Changing a nanobody against a Martelella DUF551 protein

The target was a DUF551 domain-containing protein from Martelella.

Target sequence: MNGWNFDISAAPQGRHSISTYKTNAGETRERRDFVPEKVWIATKCEKVFPSYRLENGRWGGLATGEEPIAWMPYEVPVHPNSLQEDAA

Starting nanobody, numbered sequentially along the chain: QVQLVESGGGSVQAGGSLRLSCAASGSISSLELVGWFRQAPGKEREGVAALSVDFGRPYYADSVKGRFTVSLDNAKNTVYLQMNSLKPEDTALYYCAANGFFGGDVLDPGDWAYWGQGTQVTVSA

A model of the two together, with the target as the first chain:
Amino acid sequence: MNGWNFDISAAPQGRHSISTYKTNAGETRERRDFVPEKVWIATKCEKVFPSYRLENGRWGGLATGEEPIAWMPYEVPVHPNSLQEDAA
Amino acid sequence: QVQLVESGGGSVQAGGSLRLSCAASGSISSLELVGWFRQAPGKEREGVAALSVDFGRPYYADSVKGRFTVSLDNAKNTVYLQMNSLKPEDTALYYCAANGFFGGDVLDPGDWAYWGQGTQVTVSA
């Protein structure tokens, strides 16, 4: 296929990041943050742009009437030397 | 957390131009969306224009496409709305808005977290 995944429901949901901290009283507590995962989306009206799924599962960044039909991973270009290195 | 202060409103004859400005301050490094909404008397607040901060994608209501331009000056943390070819139907209170995340439909006001106080635009026939 042309690299597009047409199962839009399979697109990454994002993840929760859990960390801990200490209060002034010395108690350990947790902090939970939602971390979205950027992807490319293609819409039924033939537009392509980056977006991510919101915590509730809906797509963000849509103009009125846009319908996502496909997605692919959001790849950030890397320096060519990094591509030539072997995994250790 | 985020403060938004609009300026540039006023009265103009149909066919004229105005530029609205919105200075943003506070915890602004986390903003994903900036934009403009308007509300005419007796009508619901509606989206006019928005801009994705990181992706640079503009969004416009159909009624303003080709006439209005949204832009952002990152150095000044200021959002602009250039309004050309103004019509009496553009008369409204214009609000600057911002959000830390994308909303579903960007021009739907229901997902936006931060709002200015508004600046009046009046377009006479």
């Amino acid at each position: 296929m042309n690299g597009w995944n047409f199962d839009i429901s399979a697109a990454p949901q994002g993840r929760h990041s859990i960390s801990t901290y200490k209060t002034n009283a010395g108690e350990t507590r947790e902090r939970r943050d939602f971390v979205p995962e950027k992807v490319w989306i293609a819409t039924k009206c033939e537009k392509v742009f980056p977006s991510y799924r919101l915590e509730n599962g809906r797509w963000g960044g849509l103009a009125t009437g846009e319908e996502p039909i496909a997605w692919m991973p959001y790849e950030v270009p890397v320096h060519p030397n990094s591509l030539q290195e072997d995994a250790a | 957390q985020v403060q938004l202060v609009e300026s540039g409103g006023g009265s103009v004859q149909a066919g004229g131009s105005l530029r609205l400005s919105c200075a943003a301050s506070g915890s602004i490094s986390s903003l994903e969306l900036v934009g403009w909404f308007r509300q005419a008397p007796g009508k619901e607040r509606e989206g006019v224009a928005a801009l994705s901060v990181d992706f640079g994608r503009p969004y416009y209501a159909d009624s303003v496409k080709g006439r209005f331009t949204v832009s952002l000056d990152n150095a000044k943390n200021t959002v602009y709305l250039q309004m050309n070819s103004l019509k009496p139907e553009d008369t409204a209170l214009y609000y600057c808005a911002a959000n830390g995340f994308f909303g579903g439909d960007v021009l739907d006001p229901g997902d936006w977290a931060y709002w200015g106080q508004g600046t009046q635009v009046t377009v006479s026939a």

All structures and effects on binding described here came from computation, not from experiment.

The first mutant combined D54S in CDR2 with F102L in CDR3, and was predicted to stabilize the complex greatly. The starting nanobody could not be placed reliably on the target, but this one could. Its Leu102 lay against target Tyr52, Gly60 and Gly61 and hydrogen-bonded to Tyr52 through its backbone, while Ser54 made no consistent contact. Leucine may fit this loop surface more easily than a rigid ring, though losing the aspartate could also have mattered. Both changes entered the baseline.

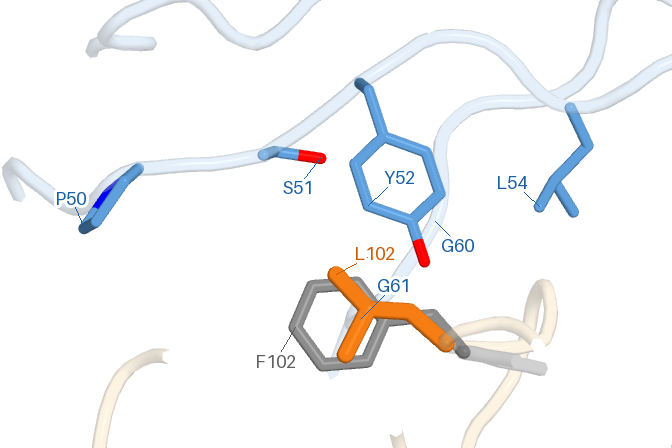
F102L near target Tyr52, Gly60 and Gly61, with the old side chain in gray, the new one in orange and target residues in blue. Each close-up shows one of several predicted models, with close polar atoms joined by dashes; the discussion ignores those that don't recur across predictions.

With F55L in CDR2 and D105N in CDR3, computed binding went down sharply. The binder's Phe55 had rested against target Lys38, Pro50, Tyr52 and Tyr74, whereas leucine reached only Lys38 and Pro50. Asn105 gained a hydrogen bond to target Thr64, and binder Gly104 gained a backbone bond to Gly61. Losing the contacts with the tyrosines probably outweighed these gains, and the baseline stood.

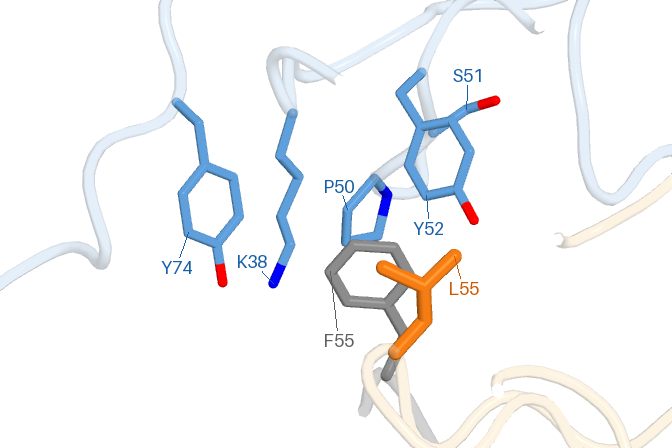
F55L beside target Lys38, Pro50, Tyr52 and Tyr74.

Pairing Y59W in CDR2 with D105R was predicted to be harmful. Like the tyrosine it replaced, Trp59 hydrogen-bonded to the backbone of target Gly61, but it no longer touched Ala63. Arg105 only grazed target Leu62. Elsewhere, binder Phe55 gained contact with Ser51, but Glu32 lost its hydrogen bond to target Tyr52 and Val106 its backbone bond to Leu62. The bulkier residues may have unsettled the fit, and neither was kept.

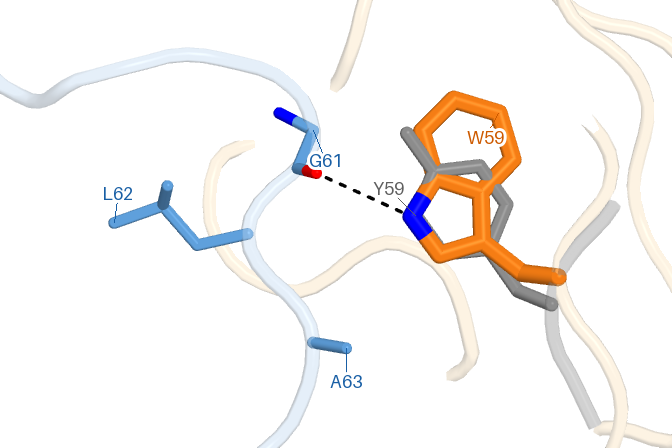
Y59W beside target Gly61, Leu62 and Ala63.

I28T in CDR1 together with F101P in CDR3 was predicted to be strongly deleterious, leaving no dependable binding pose. The binder's Ile28 had made no regular contact, but Phe101 had nestled among target Phe34, Pro36 and Tyr52. Proline removes that aromatic ring and restricts the backbone, making it the likelier cause. The mutant was discarded.

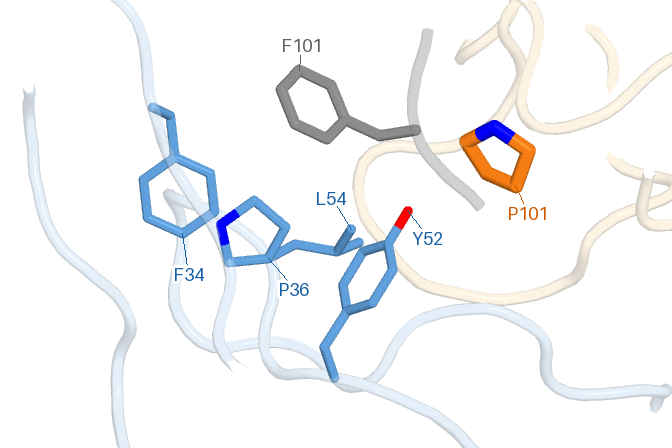
F101P overlaid on the baseline pose, near target Phe34, Pro36 and Tyr52.

The next mutant, Y59M with G104Q in CDR3, was predicted to destabilize the complex severely. Met59 could not reproduce the tyrosine's hydrogen bond and merely brushed target Gly61 and Ala63. Gln104 leaned on target Leu54 and Arg58 but lacked the glycine's backbone bond to Leu62. The salt bridge from binder Asp111 to Arg58 also vanished, perhaps because glutamine crowded the arginine. The baseline was retained.

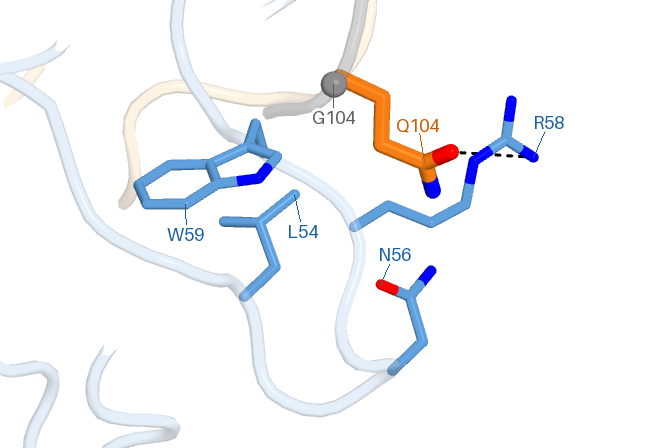
G104Q near target Leu54, Asn56, Arg58 and Trp59.

Computed binding fell steeply when E32R in CDR1 was combined with L102W, and the nanobody could no longer be positioned with confidence. The binder's Glu32 had hydrogen-bonded to target Tyr52, and Leu102 had fitted against that same tyrosine. A charge reversal or a much larger side chain could each disturb this spot, so the cause remained open. Both were dropped.

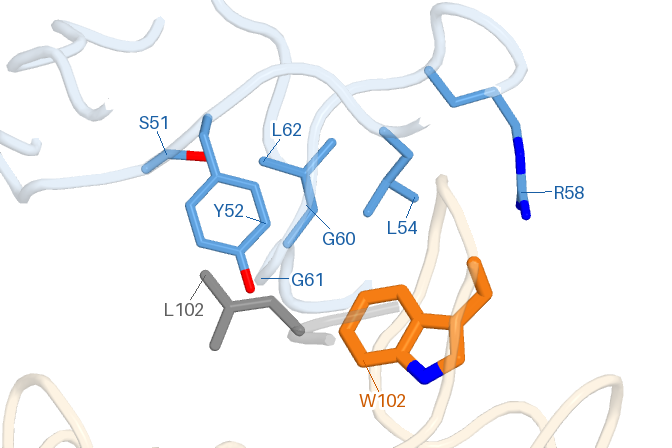
L102W overlaid on the baseline pose, near target Tyr52, Gly60 and Gly61.

Y59F with F101V was predicted to be very harmful and was set aside. Phe59 still lay against target Gly61 and Ala63, but without a hydroxyl it lost the hydrogen bond to the Gly61 backbone. Val101 touched target Leu54 in place of Phe34, Pro36 and Tyr52. Although binder Phe55 picked up Ser51, that apparently could not offset losing both a polar anchor and an aromatic contact.

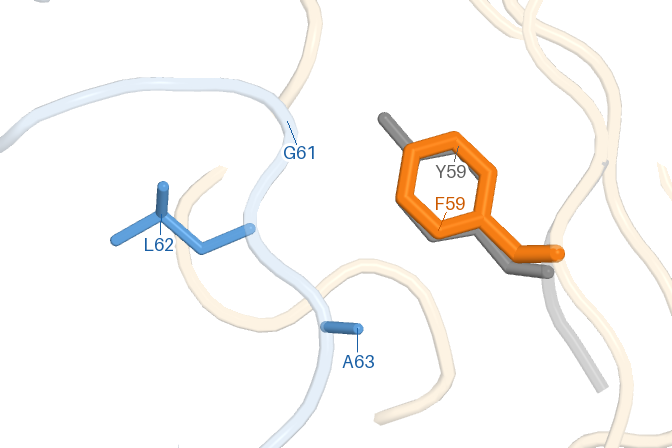
Y59F beside target Gly61, Leu62 and Ala63.

A mutant carrying R57K in CDR2 and F101N was predicted to be deleterious. Lys57 preserved the arginine's contact with target Phe49, its hydrogen bond to the Gly61 backbone and its salt bridge with Glu66, and it avoided the close approach to positively charged Lys47. Asn101, however, left the Phe34, Pro36 and Tyr52 patch for Leu54, and binder Phe55 lost target Tyr74. This pointed to position 101 as the likelier problem. The baseline did not change.

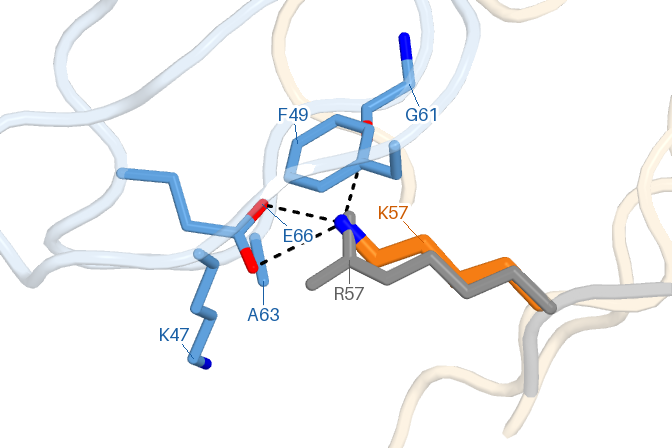
R57K among target Lys47, Phe49, Gly61 and Glu66.

R57F, L102V and G104S together sent computed binding far down, with no trustworthy pose remaining. Phenylalanine at binder position 57 could supply neither the salt bridge to target Glu66 nor a side-chain hydrogen bond to Gly61. Valine shortened the side chain facing Tyr52, and serine replaced a flexible glycine that had bonded to the Leu62 backbone. Any of these could have contributed, and none was kept.

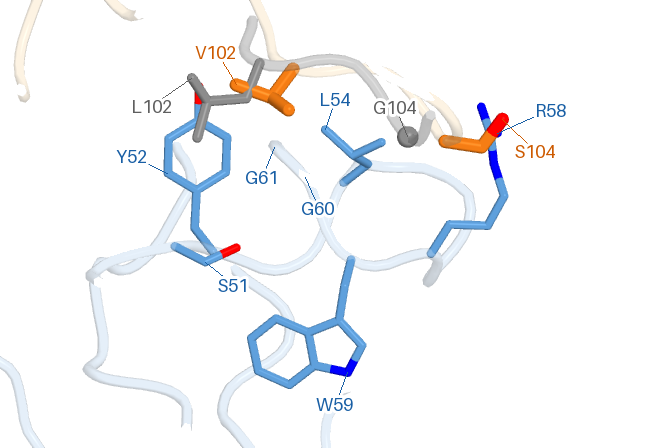
L102V and G104S overlaid on the baseline pose, near target Tyr52, Leu54, Arg58 and Gly61.

The combination of L31I in CDR1 with F101P and D111E in CDR3 was predicted to destabilize the complex greatly, and its placement was uncertain. The binder's Leu31 had no lasting contact to lose, and glutamate retained the charge with which Asp111 paired with target Arg58. Suspicion therefore fell again on replacing the Phe101 ring with proline. The mutant was rejected.

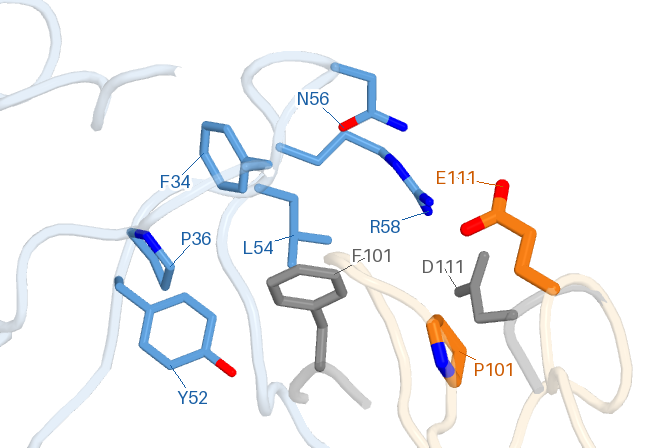
F101P and D111E overlaid on the baseline pose, near target Phe34, Pro36, Tyr52 and Arg58.

For F55M with D111R, the predicted effect was highly deleterious, and no reliable pose emerged. Methionine is hydrophobic but lacks the flat ring that binder Phe55 had presented to target Pro50, Tyr52 and Tyr74. Arginine at position 111 would face target Arg58 with a like charge, turning attraction into likely repulsion. The baseline stayed in place.

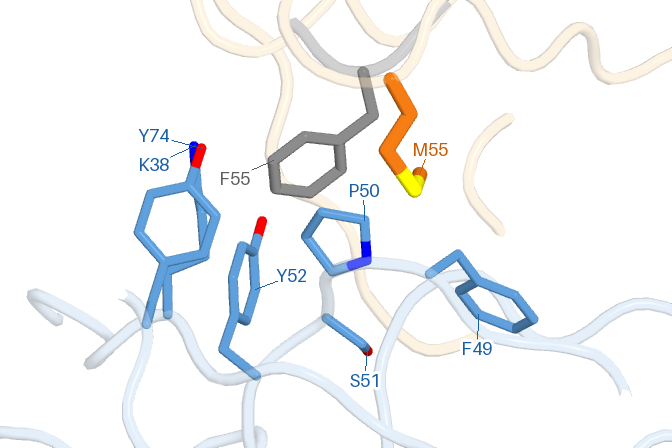
F55M near target Lys38, Pro50, Tyr52 and Tyr74.

F55L, joined by G103D and V106L in CDR3, was predicted to be very harmful and likewise left the pose unresolved. In the baseline, binder Gly103 and Val106 had formed backbone hydrogen bonds with target Gly61 and Leu62, respectively, and Val106 had also pressed against Gly61. Such close pairing may leave little room for an added charge or a longer side chain, though the missing Phe55 ring could also explain the result. These changes were abandoned.

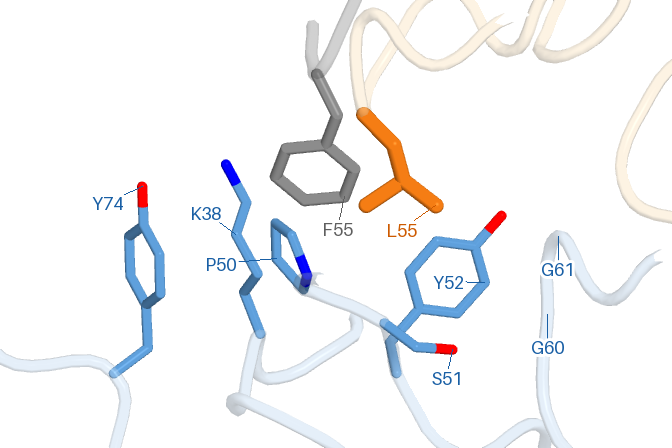
F55L near target Lys38, Pro50, Tyr52 and Gly61.

Computed binding went up with G103A and D105T. The binder's Ala103 kept the backbone bond to target Gly61, and Gly104 gained one to the same residue. Where Asp105 had only skimmed target Arg58, Leu62 and Thr64, Thr105 settled against Thr64. Alanine may have steadied the loop, and a neutral residue may suit Thr64 better than a charged one, but their effects were not separated. This mutant became the baseline.

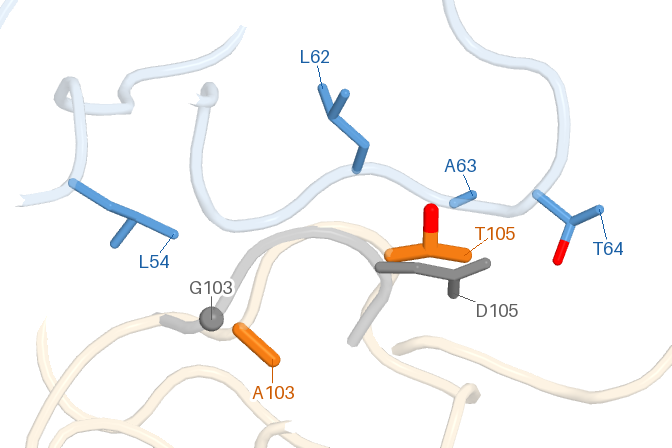
G103A and D105T near target Leu54, Leu62, Ala63 and Thr64.

Adding F55L, T105N and L107F was predicted to destabilize the complex markedly. Leu55 held on to target Lys38 and Pro50 but lost Ser51 and Tyr52. Asn105 hydrogen-bonded to target Thr64, while binder Gly104 lost its bond to Gly61. Neither leucine nor phenylalanine at CDR3 position 107 made a consistent contact. The reduced coverage at position 55 seemed the likeliest cause, and the baseline was kept.

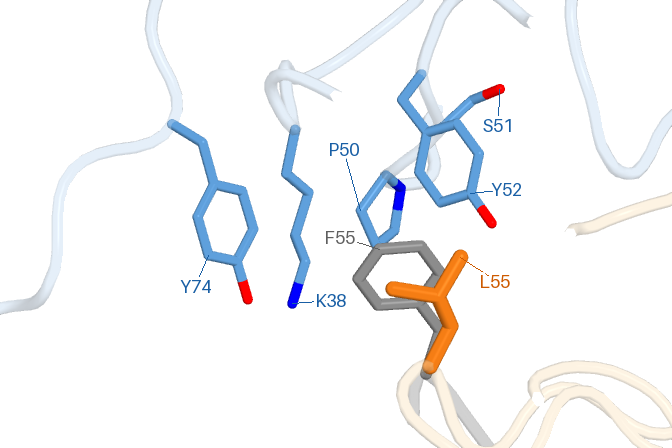
F55L beside target Lys38, Pro50, Ser51 and Tyr52.

P58T in CDR2, with T105N and D111E, was predicted to be beneficial. The binder's Asn105 replaced simple contact with target Thr64 by a hydrogen bond, and Glu111 maintained the salt bridge to target Arg58. Binder position 58 had no persistent contact before or after, and Gly104 gave up its bond to Gly61. No single change could be credited, but the result suggested that Asn105 and Glu111 had not driven the earlier losses. All three were carried into the baseline.

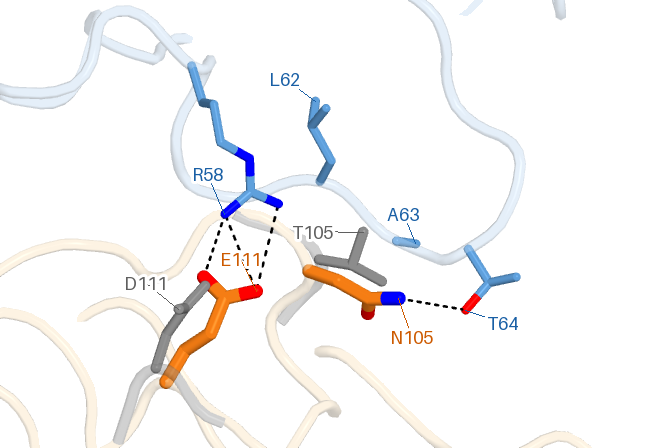
T105N and D111E near target Arg58, Leu62, Ala63 and Thr64.

With L33T in CDR1, F55L and L107F, computed binding went down. Binder position 33 made no regular contact in either form. Phe107 now touched target Ala63, and the backbone of binder Ser54 hydrogen-bonded to Lys38. Against those gains, Leu55 failed to reach target Tyr74 and binder Phe101 lost Phe34, suggesting a looser hold on the aromatic residues. The changes were not adopted.

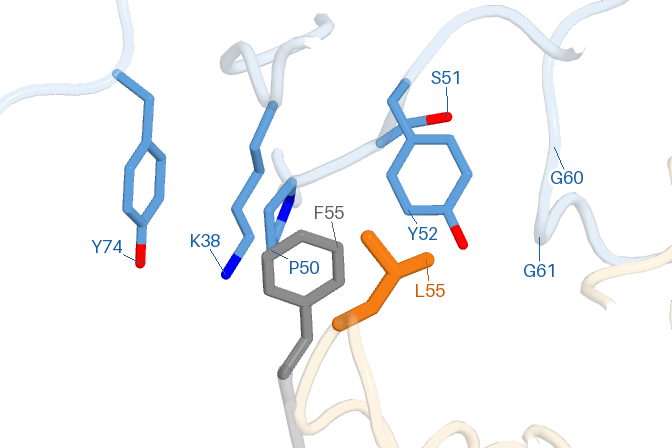
F55L near target Lys38, Pro50, Ser51, Tyr52 and Tyr74.

L33T and F55L alone were predicted to be strongly harmful. Thr33 still made no consistent contact, and Leu55 lost target Lys38 and Tyr74. The binder's Phe101 slipped off Phe34 and Pro36, Leu102 lost its hydrogen bond to Tyr52, and Lys65 came near the like-charged target Lys47, although Gly104 regained its bond to Gly61. Since the previous mutant differed only by L107F and lost less, Phe107 appeared to soften the damage in this background. The baseline again held.

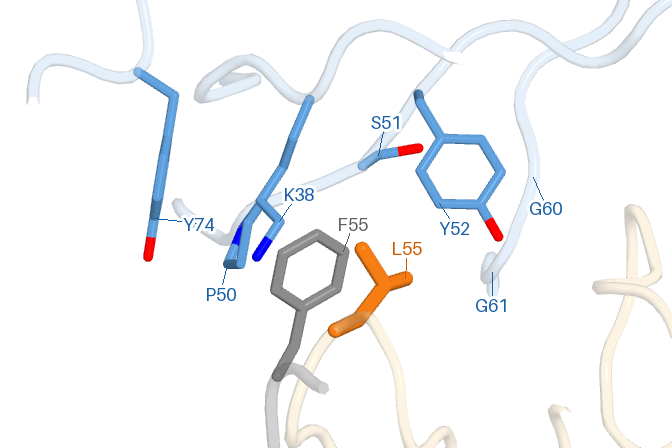
F55L with target Lys38, Pro50, Tyr52 and Tyr74 nearby.

The best design overall carried D54S, P58T, F102L, G103A, D105N and D111E. Its predicted binding was far better than that of the starting nanobody, although its modelled interface was only moderately confident.

Final sequence: QVQLVESGGGSVQAGGSLRLSCAASGSISSLELVGWFRQAPGKEREGVAALSVSFGRTYYADSVKGRFTVSLDNAKNTVYLQMNSLKPEDTALYYCAANGFLAGNVLDPGEWAYWGQGTQVTVSA

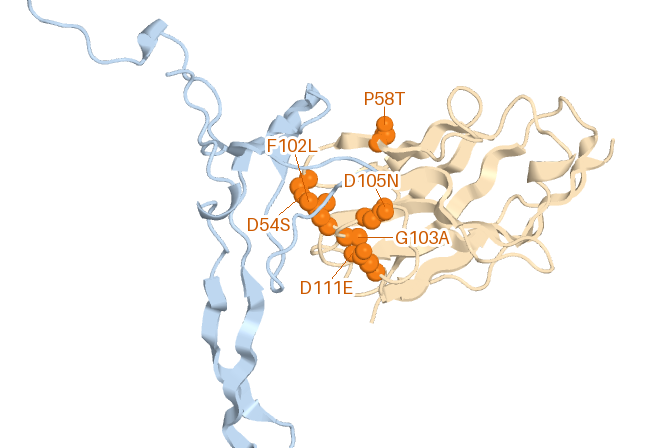
The whole final complex, with the target in pale blue, the binder in pale orange and side chains that differ from the start as orange spheres.

The predictions favored aromatic rings on either side of target Tyr52: binder Phe55, which also covered Lys38, Pro50, Ser51 and Tyr74, and Phe101, which reached Phe34 and Pro36. Every mutant that replaced either ring fared worse, though always alongside other changes. In CDR2, the predictions also favored a positive side chain at 57, reaching target Glu66, and tyrosine at 59, able both to hydrogen-bond to Gly61 and to touch Ala63.

In CDR3, the preferred pattern was leucine at 102 against target Tyr52, followed by compact Ala103, Gly104 and Val106, whose backbones paired with Gly61 and Leu62. A neutral polar residue at 105 suited Thr64, and an acidic one at 111 suited Arg58. The predictions argued against losing either phenylalanine ring, removing the hydroxyl at 59, crowding the backbone pairing with bulky side chains, or placing a positive charge opposite target Arg58.